# Substitutions in an antibody Fv against a conserved Terrabacteria protein

The antibody covers a patch on a conserved protein from the Terrabacteria group, where a loop and its flanking strands lie beside a helix. Hydrophobic side chains make up much of this surface, interspersed with two glutamates and an arginine. All structures and binding changes described here are computational predictions rather than experimental observations.

Target sequence: MTTLNEAAALAAAERGLAVVSTVRADGTVQASLVNVGLLPHPVSGEPSLGFTTYGKVKLGNLRARPQLAVTFRNGWQWATVEGRAQLVGPDDPRPWLVDGERLRLLLREVFTAAGGTHDDWDEYDRVMAQEQRAVVLITPTRIYSNG

Starting Fv: VH: EVQLVQSGAEVKKPGASVKVSCKASGYTSLLYIMYWVRQAPGQGLEWIGEISPLLGGTNFNEKFKSRATLTVDTSTSTAYLELSSLRSEDTAVYYCARLKFDTYWGQGTLVTVSS VL: DIQMTQSPSSLSASVGDRVTITCKASQNVDNRLAWFQQKPGKAPKGLIRSATTLRSGVPSRFSGSGSGTDFTLTISSLQPEDFATYYCQQSQSPPRTFGQGTKVEIK

This is the structural model for those sequences.
């Protein structure tokens, strides 16, 4: 049985590059590539996945229907993590994250968890704010693979 | 890899306070909640509380809430437990730990409270 | 508070024995249950998280099962280095309570 750690590790060399599949209102699937990190959930400390996005279709899908799948791969090996999304950002406020400074820090932490690096964090913060980036936190529900 | 290194053993008198430090080696992400656990001689593990460096929030075992303070200095990657109004039954080994996501325990800090 | 009750409090066993330790929660903790091993004078060591997930580097003779309120740690063939005290801990809600411990001793 593939663990969450093993699934996320498949894409480590590509900074967690993974296919994220979300469900549209008509039940069809939208798929896209994002950098997905393995991280502790900020509130619970439980193992979770996270990514940042400004993709309005993806965010709209997840806001209405929070079920998604994340597929990691490395050559012939693949693993899919199904889970439930929690959105965090200016349009998705959370009682546990009440100020913009902590949101800016969370964005940096998710980027870093996905393997991202940056030599000017002030610039990073400005770009994230300009793009109105949200964090998507994923609680895993089911994991399967070809291994 | 990641190590949690705690301050040295302490001997205190009843009524005093103690402050135990726990330094994480290397870079420390703000996402890792720090847990504090103690163990009295010959006894089991007792959860004291936890602190989120990112969110600034704490949770305490009610037994300790009035006497315990948890802080984090993010510039030095060091967490602190301060326990005030010490009694002889507070004699224990005090541990810091990162739990749930990964598992790292500090080496423990013996605090002895005696007259 | 969620109370965690381990059974037995202690047991004696021989190398090669199958050992089973149970942990019962007073309320549903889903799969938010961890098992730790502690040897005298040492900090605890994580064995299992999420009720069934073996931590990296832990021998495959250790296994966890259960969900909700009833959980089991099994050592399939006890080894000399497994004589220790074992603790369960729930992390569903604060306080993150531990069981009272189960001491596994040489018969």

Numbering is sequential along each chain. Antibody residues are marked heavy-chain or light-chain, and unmarked residues belong to the target. Each variant is compared with the parent, the most favorable design up to that point.

## Heavy-chain L31Y and F101I

Heavy-chain L31Y (CDR-H1) and F101I (CDR-H3) are predicted to impair binding severely. In the parent, heavy-chain Leu31 rests against Leu39, Pro40 and Glu109, while heavy-chain Phe101 covers Leu38, Leu39, Pro40 and Pro47. The variant cannot be placed reliably. Enlarging one side chain and shrinking the other may spoil their joint fit around Pro40.

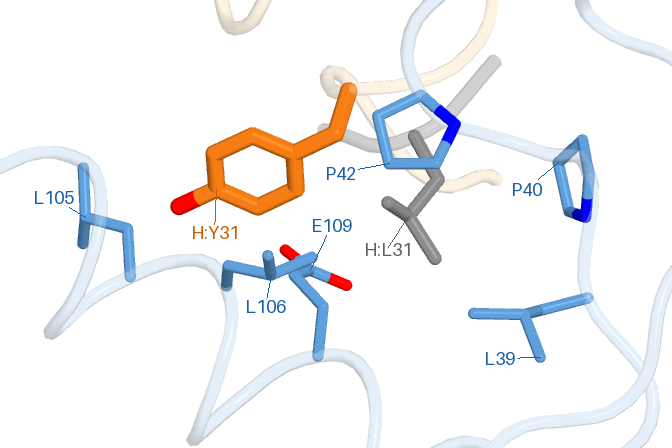
Heavy-chain L31Y overlaid on the parent's pose, with the old side chain gray, the new one orange and target residues, including Leu39, Pro40 and Glu109, blue. The close-ups each come from a single predicted structure, whose polar contacts are dashed; the discussion ignores those that don't recur across predictions.

## Heavy-chain I33W and F101W, light-chain R32Y

With heavy-chain I33W and F101W and light-chain R32Y, predicted affinity falls sharply. Heavy-chain Ile33 (CDR-H1) only grazes the Pro42–Gly45 loop in the parent, and light-chain Arg32 (CDR-L1) forms a salt bridge with Glu46. No dependable complex emerges. Two bulky indoles could crowd the loop and adjoining strands, although the charge is removed at the same time.

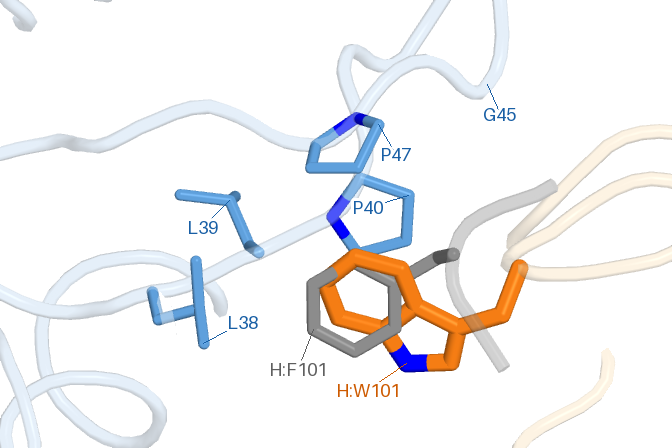
Heavy-chain F101W beside Leu38, Leu39, Pro40 and Pro47.

## Heavy-chain L55F and F101W

Combining heavy-chain L55F and F101W is predicted to weaken binding greatly. The parent's heavy-chain Leu55 (CDR-H2) nestles against Pro42, Val43 and Trp96 and makes a backbone hydrogen bond with Arg102. The variant's binding mode is uncertain. Both substitutions preserve hydrophobicity, so size or shape is the likelier problem.

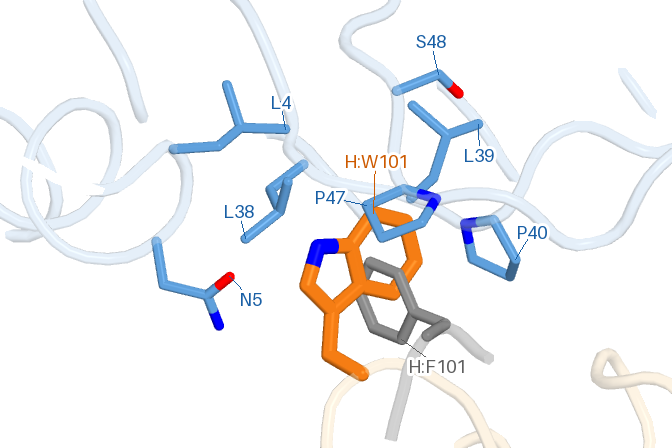
Heavy-chain F101W near Leu38, Pro40 and Pro47, overlaid on the parent's pose.

## Heavy-chain L31M and Y32L, light-chain R49W

Predicted affinity falls steeply with heavy-chain L31M and Y32L plus light-chain R49W. In the parent, both heavy-chain residues touch Pro40, and light-chain Arg49, in the framework, hydrogen-bonds to Asn5. The variant trades a branched side chain for a flexible one, removes a ring beside the proline and replaces a polar partner. Without a trustworthy pose, these effects cannot be separated.

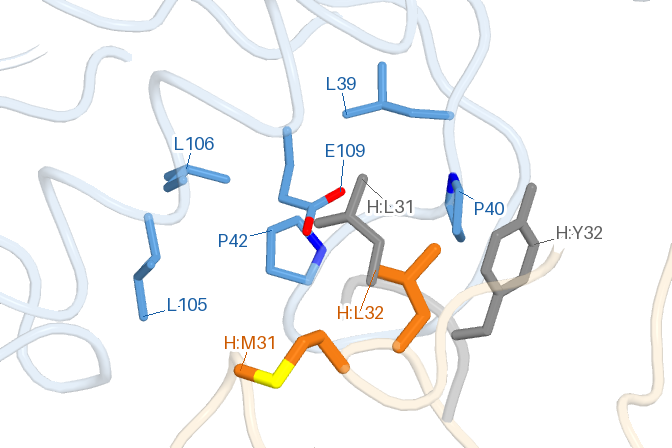
Heavy-chain L31M and Y32L near Leu39, Pro40 and Glu109, overlaid on the parent's pose.

## Heavy-chain L55M and K100R

Heavy-chain L55M with K100R is predicted to impair binding strongly. Heavy-chain Lys100 (CDR-H3) in the parent lies along Gly45, hydrogen-bonds to the Ser44 backbone and pairs with Glu46. Arginine keeps the charge, and methionine keeps a nonpolar group available for Trp96, yet the complex is poorly defined. Similar chemistry apparently does not guarantee a similar fit.

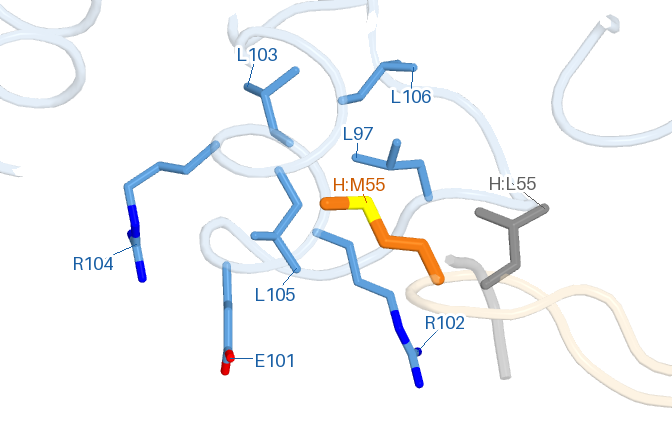
Heavy-chain L55M near Leu97, Arg102 and Leu106, overlaid on the parent's pose.

## Heavy-chain G56L, light-chain R32Y

Heavy-chain G56L (CDR-H2) and light-chain R32Y are predicted to weaken binding markedly. The new leucine reaches Arg102, which glycine scarcely touches. The tyrosine stays against Glu46 without a salt bridge, although light-chain Ser50 gains a hydrogen bond there. Heavy-chain Leu30 and Tyr32 lose packing contacts. Possible causes include the unpaired glutamate and strain from replacing a flexible glycine.

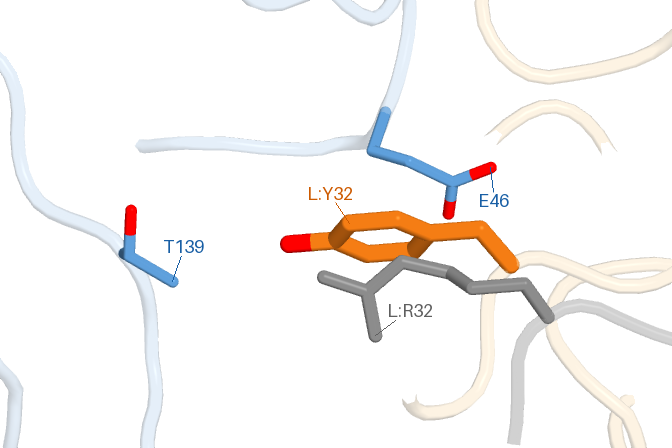
Light-chain R32Y beside Glu46 and Thr139.

## Heavy-chain I33P and L55Q

For heavy-chain I33P and L55Q, predicted affinity falls substantially, and no reliable arrangement is found. Glutamine puts a polar amide where leucine meets Pro42, Val43 and Trp96, while proline restricts the CDR-H1 backbone. Either could disturb the fit around the target loop.

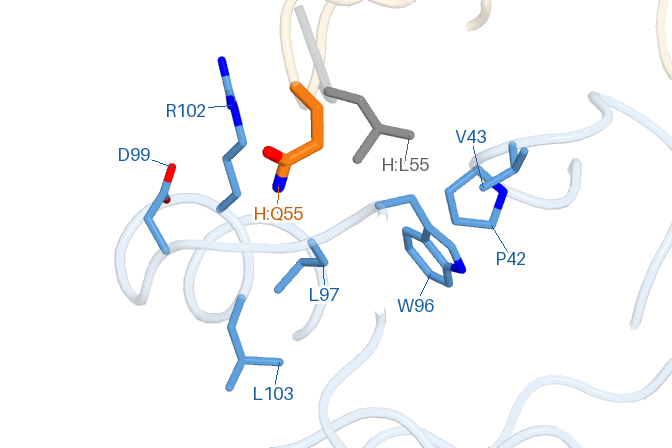
Heavy-chain L55Q near Pro42, Val43, Trp96 and Arg102, overlaid on the parent's pose.

## Heavy-chain P53I and G57L

Heavy-chain P53I and G57L, both in CDR-H2, are predicted to improve binding. Neither original residue contacts the target consistently, nor does the isoleucine. Heavy-chain Leu57, however, reaches Trp96, and heavy-chain Ser52 gains a hydrogen bond to the Pro42 backbone. Heavy-chain Leu30 loses packing against Leu105 and Glu109, as does heavy-chain Tyr32 against Pro40. Added hydrophobic coverage and a loop freed from proline may both contribute. This variant becomes the parent.

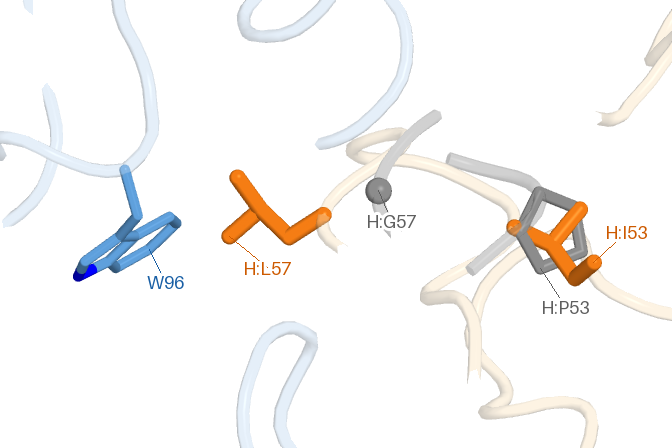
Heavy-chain G57L and P53I, shown with Trp96.

## Heavy-chain L57V and K100F, light-chain R55Q

Predicted affinity is essentially unchanged by heavy-chain L57V and K100F with light-chain R55Q. Valine still meets Trp96, and the light-chain position (CDR-L2) makes no persistent contact in either form. Phenylalanine gives up the lysine's interactions with Ser44, Gly45 and Glu46 and lies against Pro40, while heavy-chain Leu30 regains Leu105. Nonpolar contacts may offset the lost polar ones. The parent is retained.

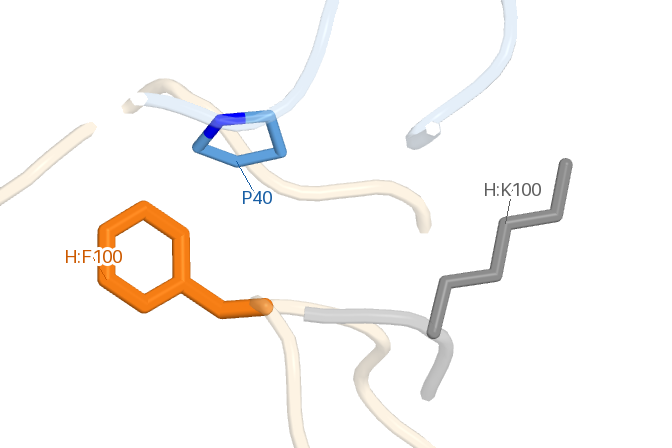
Heavy-chain K100F beside Pro40, with the parent overlaid on the variant's pose.

## Heavy-chain L57V, light-chain S91K

Heavy-chain L57V paired with light-chain S91K (CDR-L3) is predicted to weaken binding. Here the shorter valine hardly reaches Trp96, and the lysine, like serine, only brushes Glu46. Heavy-chain Leu55 and Lys100 lose their hydrogen bonds to Arg102 and Ser44, respectively, despite new packing elsewhere. Since valine is tolerated in the preceding combination, the lysine may be a poor fit, though its effect is not isolated.

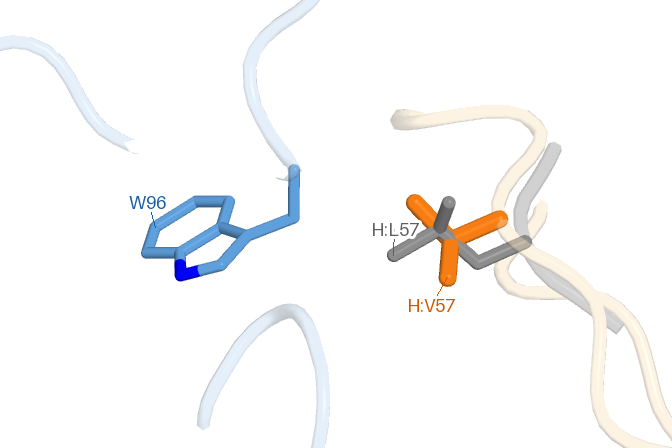
Heavy-chain L57V beside Trp96.

## Heavy-chain I33N, light-chain S91Y

Heavy-chain I33N and light-chain S91Y are predicted to impair binding profoundly. In this parent, heavy-chain Ile33 sits against Gly45. Asparagine makes that position polar, and tyrosine adds bulk near Glu46. Either might unsettle the loop contact, but the variant's placement is too uncertain to tell.

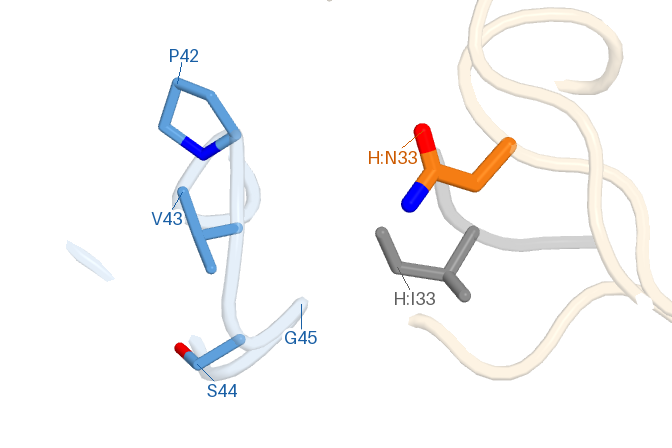
Heavy-chain I33N beside the loop from Pro42 to Gly45.

## Heavy-chain L99K and K100H, light-chain R32Y

With heavy-chain L99K and K100H and light-chain R32Y, predicted affinity rises. Heavy-chain Leu99 (CDR-H3) has no lasting contact, whereas its replacement runs along Gly45 and forms a salt bridge with Glu46. The histidine meets Pro40 and the tyrosine rests against Glu46, each giving up its predecessor's salt bridge. Heavy-chain Leu30, Leu54 and Leu57 gain packing against Leu105, Arg102 and Val43, respectively.

One well-placed lysine may suffice for Glu46, freeing the other two positions for ring contacts. The earlier R32Y variants add no such replacement charge. All three substitutions pass into the new parent.

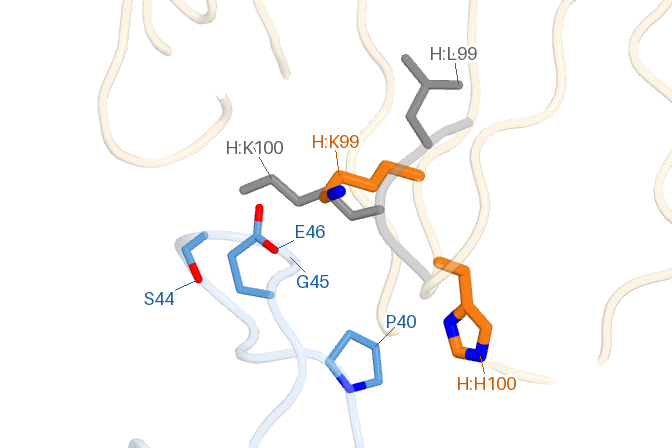
Heavy-chain K100H and L99K near Pro40, Gly45 and Glu46, with the parent overlaid on the variant's pose.

## Heavy-chain L55I and K99I, light-chain S91K

Heavy-chain L55I and K99I with light-chain S91K are predicted to weaken binding considerably. Heavy-chain Ile55 keeps Pro42 and Trp96 but loses Val43, as does heavy-chain Leu57. Heavy-chain Ile99 still touches Gly45 but cannot form a salt bridge. Light-chain Ser91 hydrogen-bonds to Glu46 in this parent, whereas the lysine only skims it. Glu46 thus loses both polar partners, a plausible cost alongside the thinner packing.

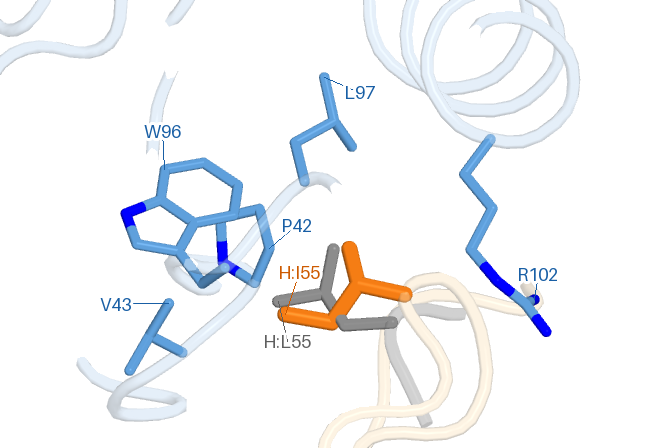
Heavy-chain L55I among Pro42, Val43, Trp96 and Arg102.

## Heavy-chain L30N, G56W and K99S

Predicted affinity falls a long way with heavy-chain L30N, G56W and K99S. The CDR-H1 asparagine loses the leucine's contact with Leu105 and backbone hydrogen bond with Glu109. Tryptophan adds little at Arg102, and serine abandons the Glu46 salt bridge. The antibody shifts, forming contacts that include a salt bridge between light-chain Asp30 and Arg84, but these apparently cannot replace the lost ones.

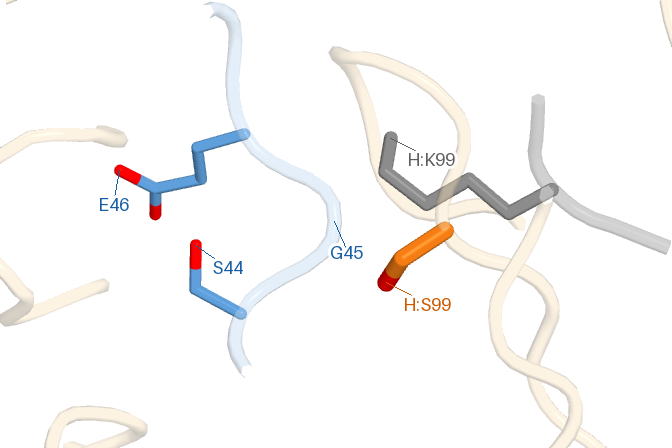
Heavy-chain K99S near Ser44, Gly45 and Glu46.

## Heavy-chain L54F and L55M, light-chain R96I

Heavy-chain L54F and L55M with light-chain R96I are predicted to impair binding drastically, leaving no well-defined complex. In the parent, heavy-chain Leu54 (CDR-H2) fits against Arg102, Leu105 and Leu106, while light-chain Arg96 (CDR-L3) lies at the fringe of Val43 and Ser44. Reshaping both leucines may disrupt their fit between helix and loop, though the arginine could matter indirectly.

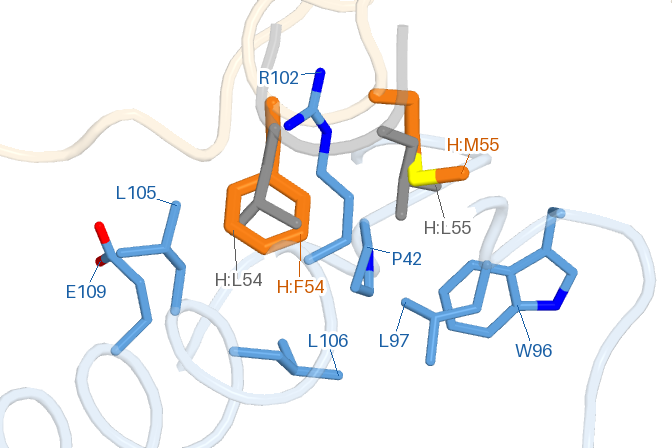
Heavy-chain L54F and L55M near Pro42, Trp96, Arg102, Leu105 and Leu106.

## Heavy-chain S29N, L31W and F101Y

Heavy-chain S29N, L31W and F101Y are predicted to weaken binding severely. Tryptophan adds contact with Leu106 and a hydrogen bond to the Pro40 backbone. Tyrosine hydrogen-bonds to the Leu39 backbone but loses Leu38. Meanwhile, both the CDR-H1 asparagine and heavy-chain Leu30 lose hydrogen bonds to Glu109, and the latter leaves Leu105. The larger side chains may gain local contacts at the expense of the fit along the helix.

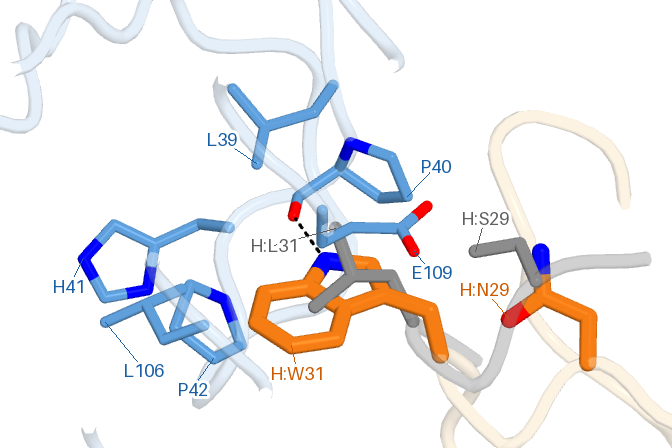
Heavy-chain L31W and S29N near Leu39, Pro40, Leu106 and Glu109.

## The resulting design and the target's preferences

The best design overall carries heavy-chain P53I, G57L, L99K and K100H and light-chain R32Y. It is predicted to bind more strongly than the starting Fv, with a confidently modelled interface.

Final Fv: VH: EVQLVQSGAEVKKPGASVKVSCKASGYTSLLYIMYWVRQAPGQGLEWIGEISILLGLTNFNEKFKSRATLTVDTSTSTAYLELSSLRSEDTAVYYCARKHFDTYWGQGTLVTVSS VL: DIQMTQSPSSLSASVGDRVTITCKASQNVDNYLAWFQQKPGKAPKGLIRSATTLRSGVPSRFSGSGSGTDFTLTISSLQPEDFATYYCQQSQSPPRTFGQGTKVEIK

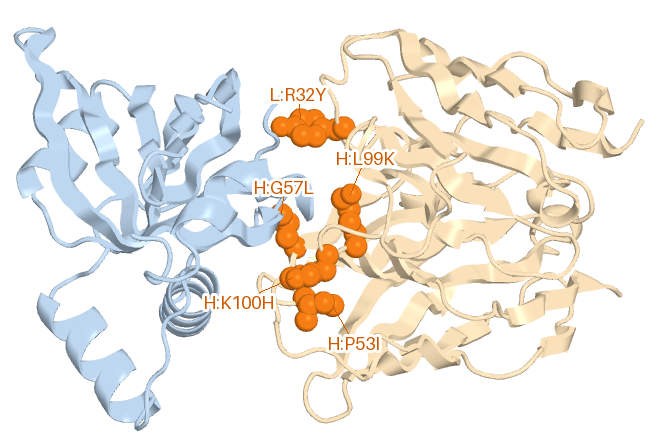
The final complex, with the target pale blue, the antibody pale orange and side chains that differ from the start as orange spheres.

The predictions favor a closely fitted hydrophobic core. Heavy-chain Leu31 and Phe101 cover the strand around Pro40, Leu30 and Leu54 of the same chain meet the helix at Leu105, and heavy-chain Leu55 spans Pro42, Val43 and Trp96. Heavy-chain Leu57 extends this coverage, and a ring at heavy-chain position 100 is accommodated beside Pro40.

Around the core, the predictions favor specific polar partners. Heavy-chain Lys99 and the small light-chain Ser91 serve Glu46, with light-chain Tyr32 alongside. Heavy-chain Ser29 and the Leu30 backbone hold Glu109, heavy-chain Ser52 reaches the Pro42 backbone, and the CDR-H2 backbone engages Arg102.

The predictions disfavor leaving Glu46 without a positive partner, enlarging heavy-chain Gly56 or light-chain Ser91, and replacing heavy-chain Leu31, Ile33, Leu55 or Phe101, even with other hydrophobic residues. Because every variant combines substitutions, these preferences are inferred from recurring patterns rather than established for single positions.